# Nanobody changes against the archaeal UPF0201 protein DRN28_05690

Target, UPF0201 protein DRN28_05690: MKGRVEIRVPLYPTESEEKVREAVLRIFPDAELRCEGEMLLGEAEELDTFLDIIKRHRIRDSAREFLLRRKSSGEYIFELNKQVATVGVVNFVEEQQPLGSILVILRPESDEEFIKRLTPTFEESEGEE

Starting binder, a 126-residue nanobody: QVQLQESGGGLVQAGGSLTLSCAVSGLTFPLRPDGWFRQAPGKEREFVAAIISSDGSTYYTDSVKGRFTISRDNAKNTVFLQMNSLKPEDTAVYYCAASAWDNVPFLGRPNFYVYWGQGTQVTVSS

The two are predicted to dock like this:
Amino acid sequence: MKGRVEIRVPLYPTESEEKVREAVLRIFPDAELRCEGEMLLGEAEELDTFLDIIKRHRIRDSAREFLLRRKSSGEYIFELNKQVATVGVVNFVEEQQPLGSILVILRPESDEEFIKRLTPTFEESEGEE
Amino acid sequence: QVQLQESGGGLVQAGGSLTLSCAVSGLTFPLRPDGWFRQAPGKEREFVAAIISSDGSTYYTDSVKGRFTISRDNAKNTVFLQMNSLKPEDTAVYYCAASAWDNVPFLGRPNFYVYWGQGTQVTVSS
Repeated sequence: MKGRVEIRVPLYPTESEEKVREAVLRIFPDAELRCEGEMLLGEAEELDTFLDIIKRHRIRDSAREFLLRRKSSGEYIFELNKQVATVGVVNFVEEQQPLGSILVILRPESDEEFIKRLTPTFEESEGEE
Repeated sequence: QVQLQESGGGLVQAGGSLTLSCAVSGLTFPLRPDGWFRQAPGKEREFVAAIISSDGSTYYTDSVKGRFTISRDNAKNTVFLQMNSLKPEDTAVYYCAASAWDNVPFLGRPNFYVYWGQGTQVTVSS
């Protein structure tokens, strides 16, 4: 699944730039990242890894509800926990973090298909028939 | 779409006052207007003031301390800059900006802000 993804991450002097880059790339592997000042800025197009993490961790219902509250004018604006992203975990942040967060501005190519990917089917919820 | 719109700029005599405001549309949590910058002709955009959304703390560049006051109306998601005792050196285009983070060390860094207004001209005559 494709979309437009804009990524902004504050990079504190006490942090490893390489580790923060890796955290972003574990969720958005196609991200092109550059450091400008104390900010890591990036763009990506592939949504599959982000969506697959959410599916594997069985958080599609909560992620969908959270993201729908963060939608404006066809864009989803949300923050991911920077620390757990280093181990490939998608965790939505609702409060300020000491070292900031991964800010994501996401515009799916198809909003309908994006929400459908975040919605378990009856059979997926039940396992095997 | 997110839009920030400054108003209240204009021409004022030295020693006078102006109030700038920044109206916001299309902005969703976690983004909020929280900073003011200015740019004089031929100069870099510089930090003027910021307000921390979580506790209301305010920060100012040294040249405006005691003269400028930033404030916020959370109900209207609007940020204001009250400018008193204006000097010709305050002449600039003033920009409001929105960020997602309450990170004090980065308040003066333009790249820390995600969305910007188009600016309003303030001209202080001697």

The site combines target strand residues, including Arg8, Pro10, Met39 and Leu103, with loops carrying Tyr12, Glu38 and Gln96. The binder covers it mainly with CDR3, whose Trp101 lies against target Arg8, Pro10, Met39, Gly100 and Leu103, while CDR1 reaches target Arg70 and Ser72. Numbering is sequential along each chain and follows no antibody scheme.

However plausible they look, all structures and binding effects here are computed predictions, not measurements. Each design is built on and compared with the incumbent, the best design up to that point. Changes are always to the binder.

## Design 1: p.Arg109Asn

Binder Arg109, in CDR3, rests against target Glu38 and forms a salt bridge with it. Variant p.Arg109Asn is predicted to be affinity-enhancing and becomes the incumbent.

Asn109 only grazes target Glu36 and Glu38, and binder Asn103 loses its hydrogen bond to target Tyr12, so the contacts do not explain the gain. An exposed salt bridge may not repay the cost of immobilizing a long side chain.

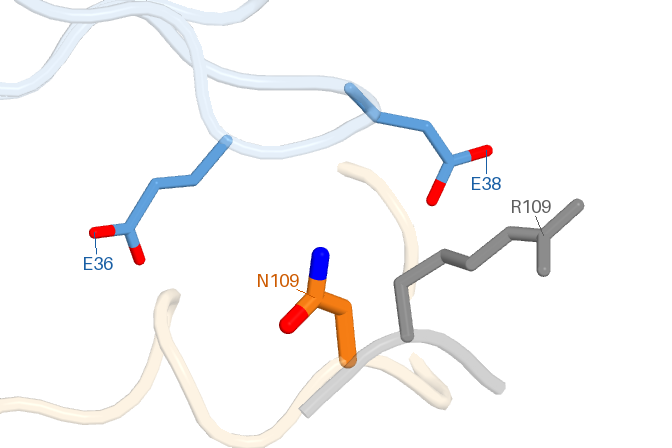
The p.Arg109Asn change beside target Glu36 and Glu38, with the old side chain gray, the new one orange and target residues blue. In every panel, a dashed line is a polar contact in that particular model; the description keeps to bonds found in a majority of the models.

## Design 2: p.Phe112Ile

The ring of binder Phe112, in CDR3, touches target Pro10, Glu38 and Met39. With p.Phe112Ile in place, the target is predicted to be engaged about as well as by the incumbent, which stays.

Ile112 keeps only the Met39 contact, suggesting that a smaller hydrophobic side chain suffices here.

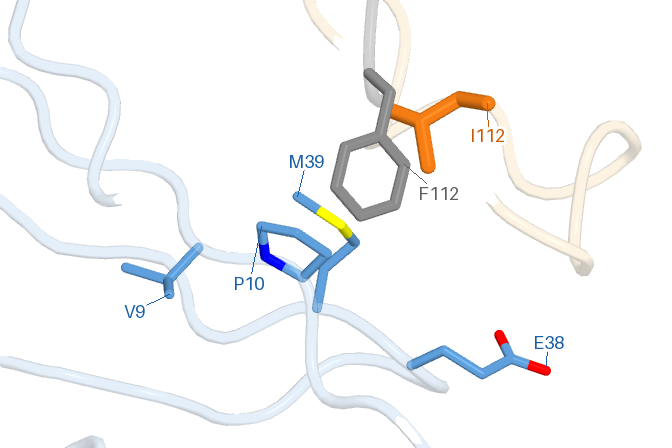
The p.Phe112Ile change with target Pro10, Glu38 and Met39.

## Design 3: p.Asp102Asn

In the incumbent, CDR3 residue Asp102 makes a backbone hydrogen bond to target Glu79, placing two negative charges close together. The p.Asp102Asn change weakens predicted binding and is dropped.

Asn102 bonds instead to the backbone of target Glu94. CDR1 gains contacts, while binder Phe112 leaves target Glu38. This rearrangement may cost more than removing the repulsion saves.

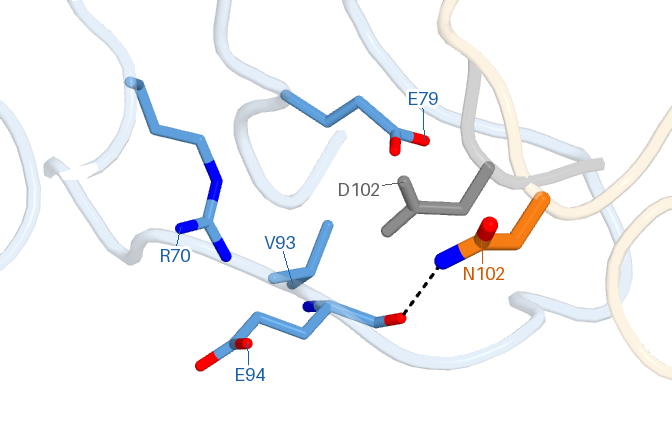
The p.Asp102Asn change with target Arg70, Glu79 and Glu94.

## Design 4: p.Pro30Leu

Binder Pro30, in CDR1, leans on Arg70 in a target helix. The short version for p.Pro30Leu: binding is expected to be worse, so proline stays.

Leu30 finds no lasting contact, and binder Phe112 loses target Glu38. Proline's rigid ring probably helps hold CDR1 in shape.

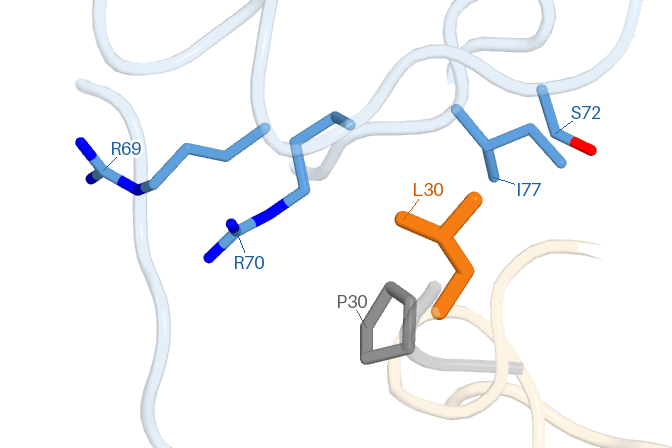
The p.Pro30Leu change near target Arg69, Arg70 and Ser72.

## Design 5: p.Pro105Phe

Binder Pro105, in CDR3, sits against target Pro10. Introduced into this binder, p.Pro105Phe is a predicted setback for binding and is not kept.

Phe105 reaches target Pro13 and binder Asn103 regains target Tyr12, but binder Phe112 loses target Pro10, Glu38 and Met39. Exchanging a backbone constraint for a bulky ring probably reseats the loop.

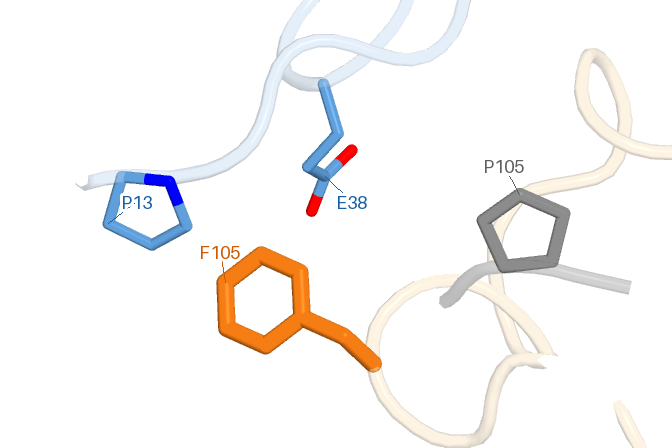
The p.Pro105Phe change near target Pro13 and Glu38, with the old binder laid onto the new pose.

## Design 6: p.Asn111Thr

Binder Asn111, in CDR3, contacts target Met39 and makes a backbone hydrogen bond to target Arg8. Variant p.Asn111Thr is predicted to be strongly affinity-lowering and is discarded.

Thr111 keeps the bond but trades Met39 for target Leu41. CDR1 gains contacts, and binder Phe112 loses target Glu38. Threonine branches close to the backbone, which may fit this stretch poorly and leave Met39 less covered.

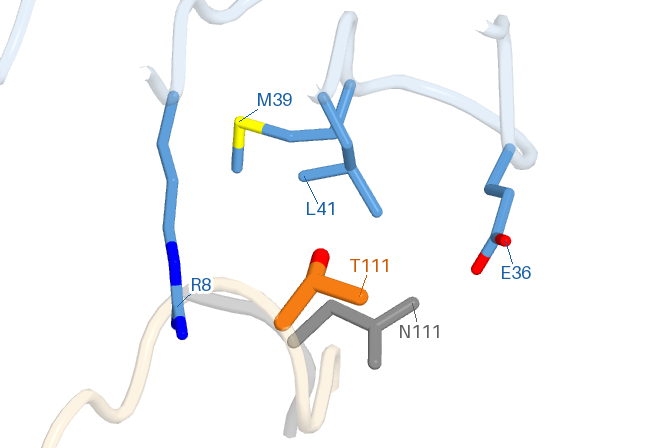
The p.Asn111Thr change with target Arg8, Met39 and Leu41.

## Design 7: p.Ala100Arg

Binder Ala100, in CDR3, touches target Leu103. With p.Ala100Arg in place, the target is predicted to be engaged better than by the incumbent, and the change is carried forward with Asn109.

Arg100 keeps that contact, forms a salt bridge with target Glu79 and makes a backbone hydrogen bond to target Gln96. Binder Asn103 gains bonds to target Tyr12 and the Gln97 backbone. These gains apparently outweigh both the nearby positive charge of target Arg70 and the loss of binder Phe112's contacts.

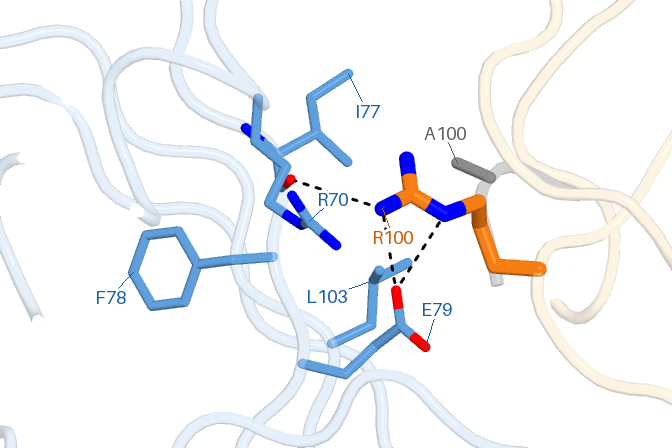
The p.Ala100Arg change with target Arg70, Glu79 and Leu103.

## Design 8: p.Asp55Gly and p.Val114Ile

Binder Asp55, in CDR2, has no stable target contact, while Val114, in CDR3, brushes target Arg8, Leu103 and Ile105. Together, p.Asp55Gly and p.Val114Ile greatly weaken predicted binding, and neither is kept.

Ile114 settles against Leu103 and binder Trp101 gains a bond to target Glu79, but binder Asn103 and Asn109 lose their links to target Gln97 and Met39, respectively. This design alone cannot assign the loss to either change.

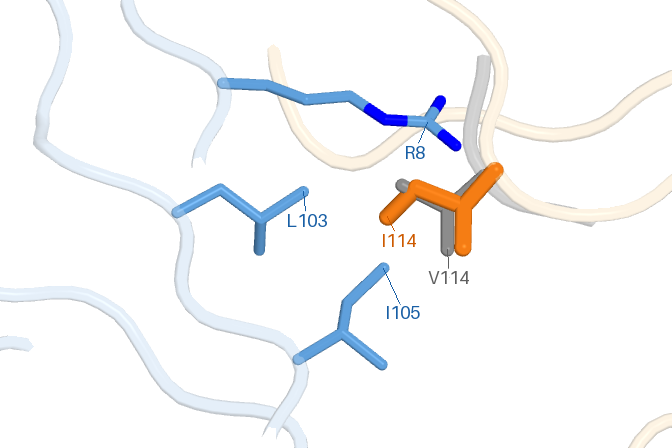
The p.Val114Ile change with target Arg8, Leu103 and Ile105.

## Design 9: p.Asn103Asp and p.Tyr113Asn

In CDR3, Asn103 lies against target Tyr12 and hydrogen-bonds to it and to the backbone of target Gln97 and Pro98. Binder Tyr113 bonds through its backbone to target Arg8. The short version for p.Asn103Asp with p.Tyr113Asn: far worse binding is expected, and the incumbent stands.

The variant cannot be placed reliably on the target, so its contacts are unknown. Aspartate lacks the amide that donates hydrogen bonds to backbone carbonyls, a plausible cause, but losing the Tyr113 ring may also matter.

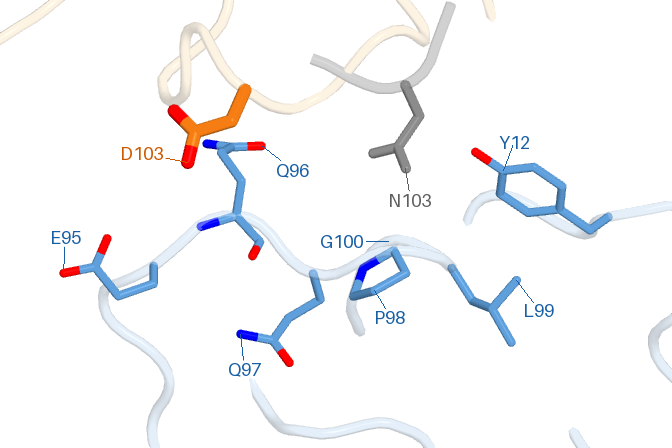
The p.Asn103Asp change near target Tyr12, Gln97 and Pro98, with the variant laid onto the earlier design's pose.

## Design 10: p.Asp55Gly

CDR2 residue Asp55, with no regular partner on the target, now changes alone. Introduced into this binder, p.Asp55Gly is a large predicted setback for binding and is dropped.

Gly55 has no partner either, yet binder Asn103, Pro105 and Asn109 lose contacts with target Gln97, Tyr12 and Met39, respectively. Any effect is presumably indirect, perhaps through glycine's flexibility, and could account for the loss in design 8.

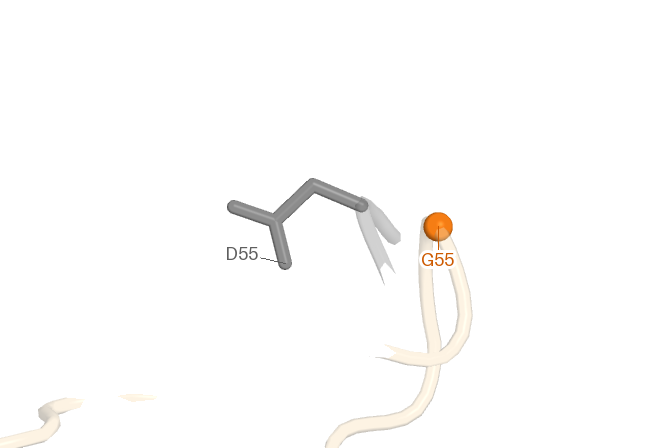
The p.Asp55Gly change, with no target residue close enough to draw.

## Design 11: p.Val114Tyr

Binder Val114 lightly touches target Arg8, Leu103 and Ile105. Variant p.Val114Tyr is computed to be strongly affinity-lowering, so valine stays.

Tyr114 presses against Arg8 and Leu103, and binder Asn111 gains a bond to target Glu36. However, binder Asp102 stops resting on target Gln96, and binder Asn103 loses its bonds to target Gln97 and Pro98. The large ring may lever CDR3 away from that loop.

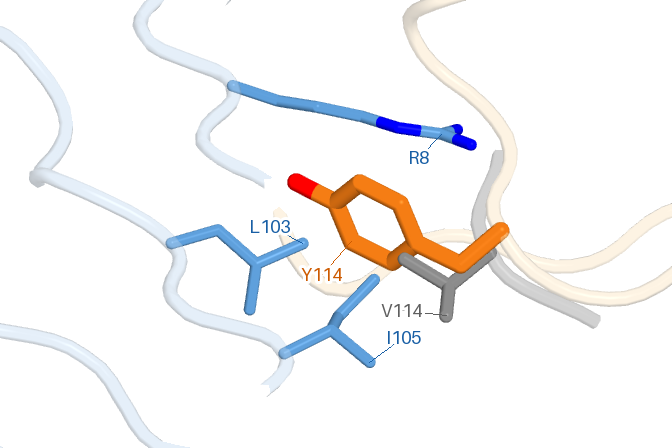
The p.Val114Tyr change with target Arg8, Leu103 and Ile105.

## Design 12: p.Asp34Thr and p.Asn111Trp

Binder Asp34, in CDR1, makes no sustained target contact. Binder Asn111 touches target Met39 and Leu41 and bonds through its backbone to target Arg8. With p.Asp34Thr and p.Asn111Trp in place, the target is predicted to be engaged better than by the incumbent. Both join Arg100 and Asn109.

Trp111 keeps the bond and spreads across target Arg8, Glu36, Met39 and Leu41. Binder Asn109 gains bonds to target Glu38 and the Glu36 backbone, and binder Phe112 returns to Met39, while binder Phe29 leaves target Arg70. Thr34 stays off the interface. The broad indole ring is the likelier contributor, but neither change is tested alone.

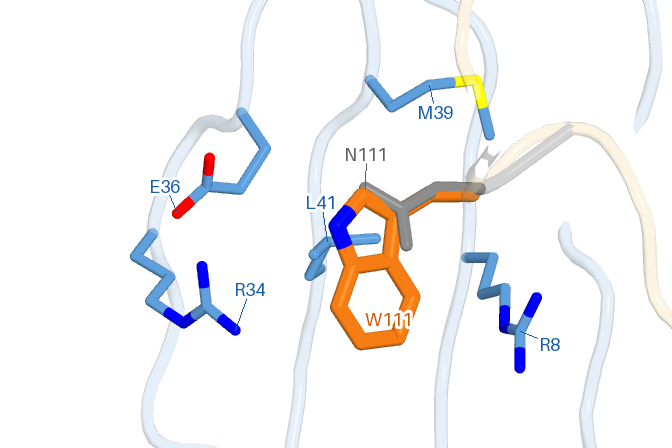
The p.Asn111Trp change with target Arg8, Glu36, Met39 and Leu41.

## Design 13: p.Asn109Arg and p.Val114Ile

Binder Asn109 now bonds to target Glu36 and Glu38 and touches Met39, while binder Val114 skims target Arg8, Ile77, Leu103 and Ile105. Combining p.Asn109Arg with p.Val114Ile sharply weakens predicted binding, and both are discarded.

No dependable binding geometry emerges. Arginine may be too long to reproduce asparagine's hydrogen bonds, a preference consistent with design 1, though the two changes are not separated here.

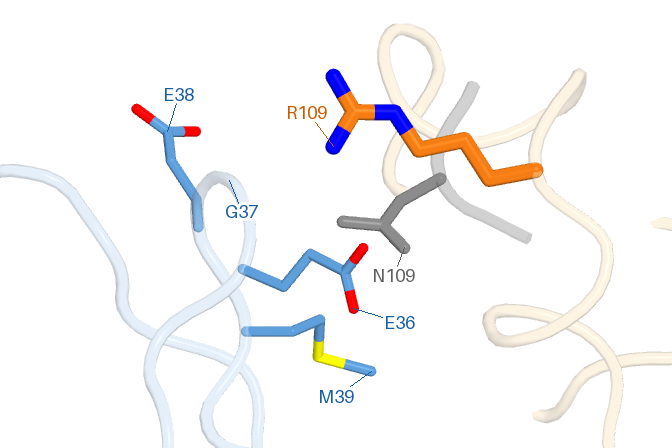
The p.Asn109Arg change with target Glu36, Glu38 and Met39.

## Design 14: p.Phe29Ser and p.Val114Ile

Binder Phe29, in CDR1, no longer has a stable contact, and binder Val114 only grazes the target strands. The short version for p.Phe29Ser with p.Val114Ile: little change in binding is expected. The incumbent stays.

Ser29 is likewise unengaged. Ile114 sits more firmly on target Arg8 and Leu103, while binder Trp101 loses target Gly100. The ring at position 29 appears dispensable in this background.

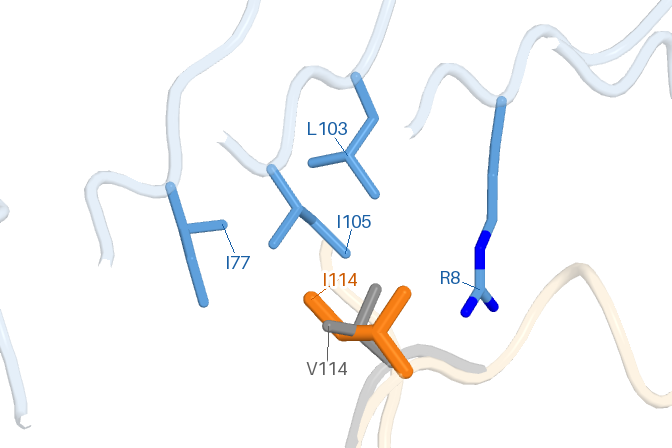
The p.Val114Ile change with target Arg8, Ile77, Leu103 and Ile105.

## Design 15: p.Asp55Gly

Binder Asp55 still lacks a lasting target contact in the incumbent carrying Thr34 and Trp111. Introduced into this binder, p.Asp55Gly is predicted to be roughly neutral for binding and is not adopted.

Gly55 gains no contact, and binder Phe112 loses target Met39. The contrast with design 10 suggests that this incumbent better tolerates a flexible CDR2, though the contacts do not show why.

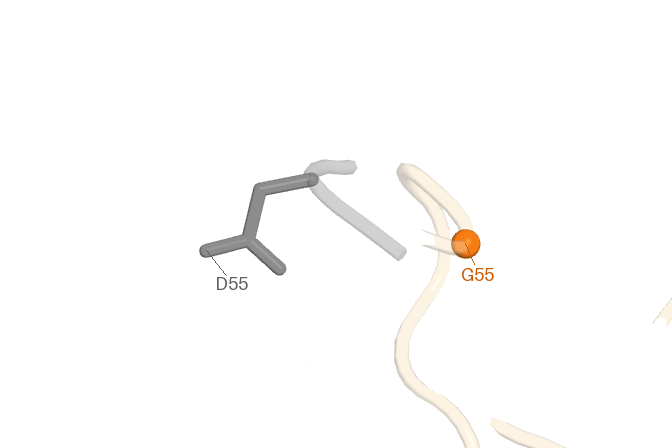
The p.Asp55Gly change, with the old binder laid onto the new pose and no target residue near enough to draw.

## Design 16: p.Asp55Gly and p.Val114Ile

Binder Asp55 lies off the interface, and binder Val114 brushes target Arg8, Ile77, Leu103 and Ile105. The variant pairing p.Asp55Gly with p.Val114Ile is predicted to be roughly affinity-preserving, and the incumbent stays.

Ile114 rests on Arg8 and Leu103, with no shifts elsewhere. The same pair is costly in design 8, so its effect depends on the surrounding sequence. Tolerance of Ile114 also points to Arg109 as the likelier problem in design 13.

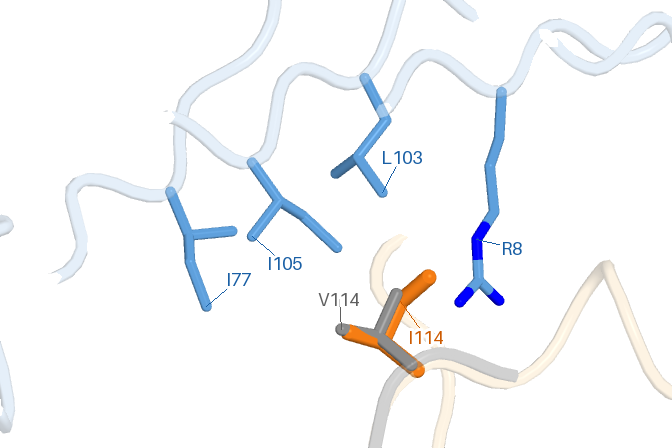
The p.Val114Ile change beside target Arg8, Ile77, Leu103 and Ile105.

## Design 17: p.Asn103Thr

Binder Asn103 bridges target Tyr12 and the backbone of target Gln97 and Pro98. With p.Asn103Thr in place, the target is predicted to be engaged far worse than by the incumbent, so asparagine stays.

Thr103 still touches and bonds to Tyr12 but loses the backbone partners, and binder Asn109 leaves target Met39. The shorter side chain probably cannot span both target loops as the amide does.

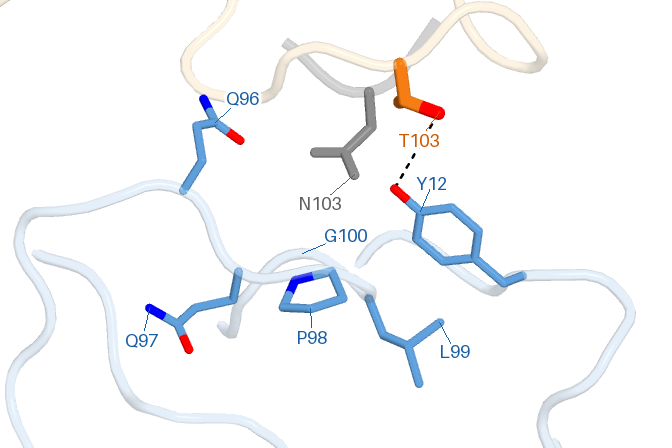
The p.Asn103Thr change with target Tyr12, Gln97 and Pro98.

## Design 18: p.Thr28Val and p.Val114Ile

Binder Thr28, in CDR1, has no persistent contact in the incumbent, and binder Val114 meets the target strands only lightly. Together, p.Thr28Val and p.Val114Ile have little effect on predicted binding and are not carried forward.

Val28 remains unengaged, and Ile114 again lies against target Arg8 and Leu103. That closer fit seems to add little.

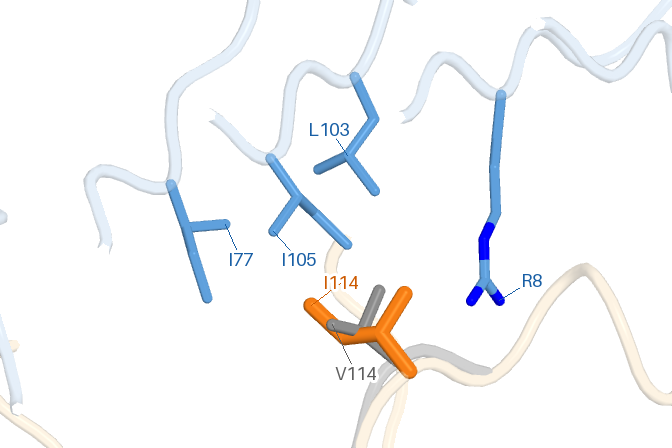
The p.Val114Ile change near target Arg8, Ile77, Leu103 and Ile105.

## The final design and what the target favors

The best design overall is design 12, carrying p.Asp34Thr, p.Ala100Arg, p.Arg109Asn and p.Asn111Trp. It is predicted to bind far better than the start, and its interface is modelled with confidence.

Final binder: QVQLQESGGGLVQAGGSLTLSCAVSGLTFPLRPTGWFRQAPGKEREFVAAIISSDGSTYYTDSVKGRFTISRDNAKNTVFLQMNSLKPEDTAVYYCAASRWDNVPFLGNPWFYVYWGQGTQVTVSS

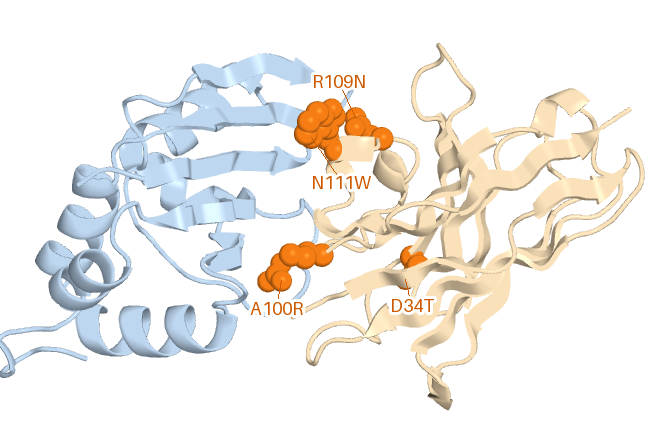
The whole final complex, with the target pale blue, the binder pale orange and side chains that differ from the start as orange spheres.

The predictions favor an interface carried almost entirely by CDR3. Binder Trp101 and Phe106, never varied, provide aromatic cover around target Pro10, and the backbone at binder positions 111 and 113 bonds to target Arg8. Tryptophan at 111, seen only together with Thr34, extends that cover over target Met39 and Leu41.

The favored polar side chains are specific. Binder position 100 suits arginine, which reaches target Glu79, and 102 prefers aspartate to asparagine. Position 103 calls for an amide linking target Tyr12 to the Gln97 and Pro98 backbone, and 109 for a short neutral amide beside target Glu36 and Glu38. Binder positions 112 and 114 can accept medium-sized hydrophobic residues.

The predictions argue against threonine at binder positions 103 or 111, arginine at 109, tyrosine at 114, and bulky replacements for Pro30 or Pro105. Glycine at 55 is also best avoided, since it is neutral for predicted binding in one background and very costly in another.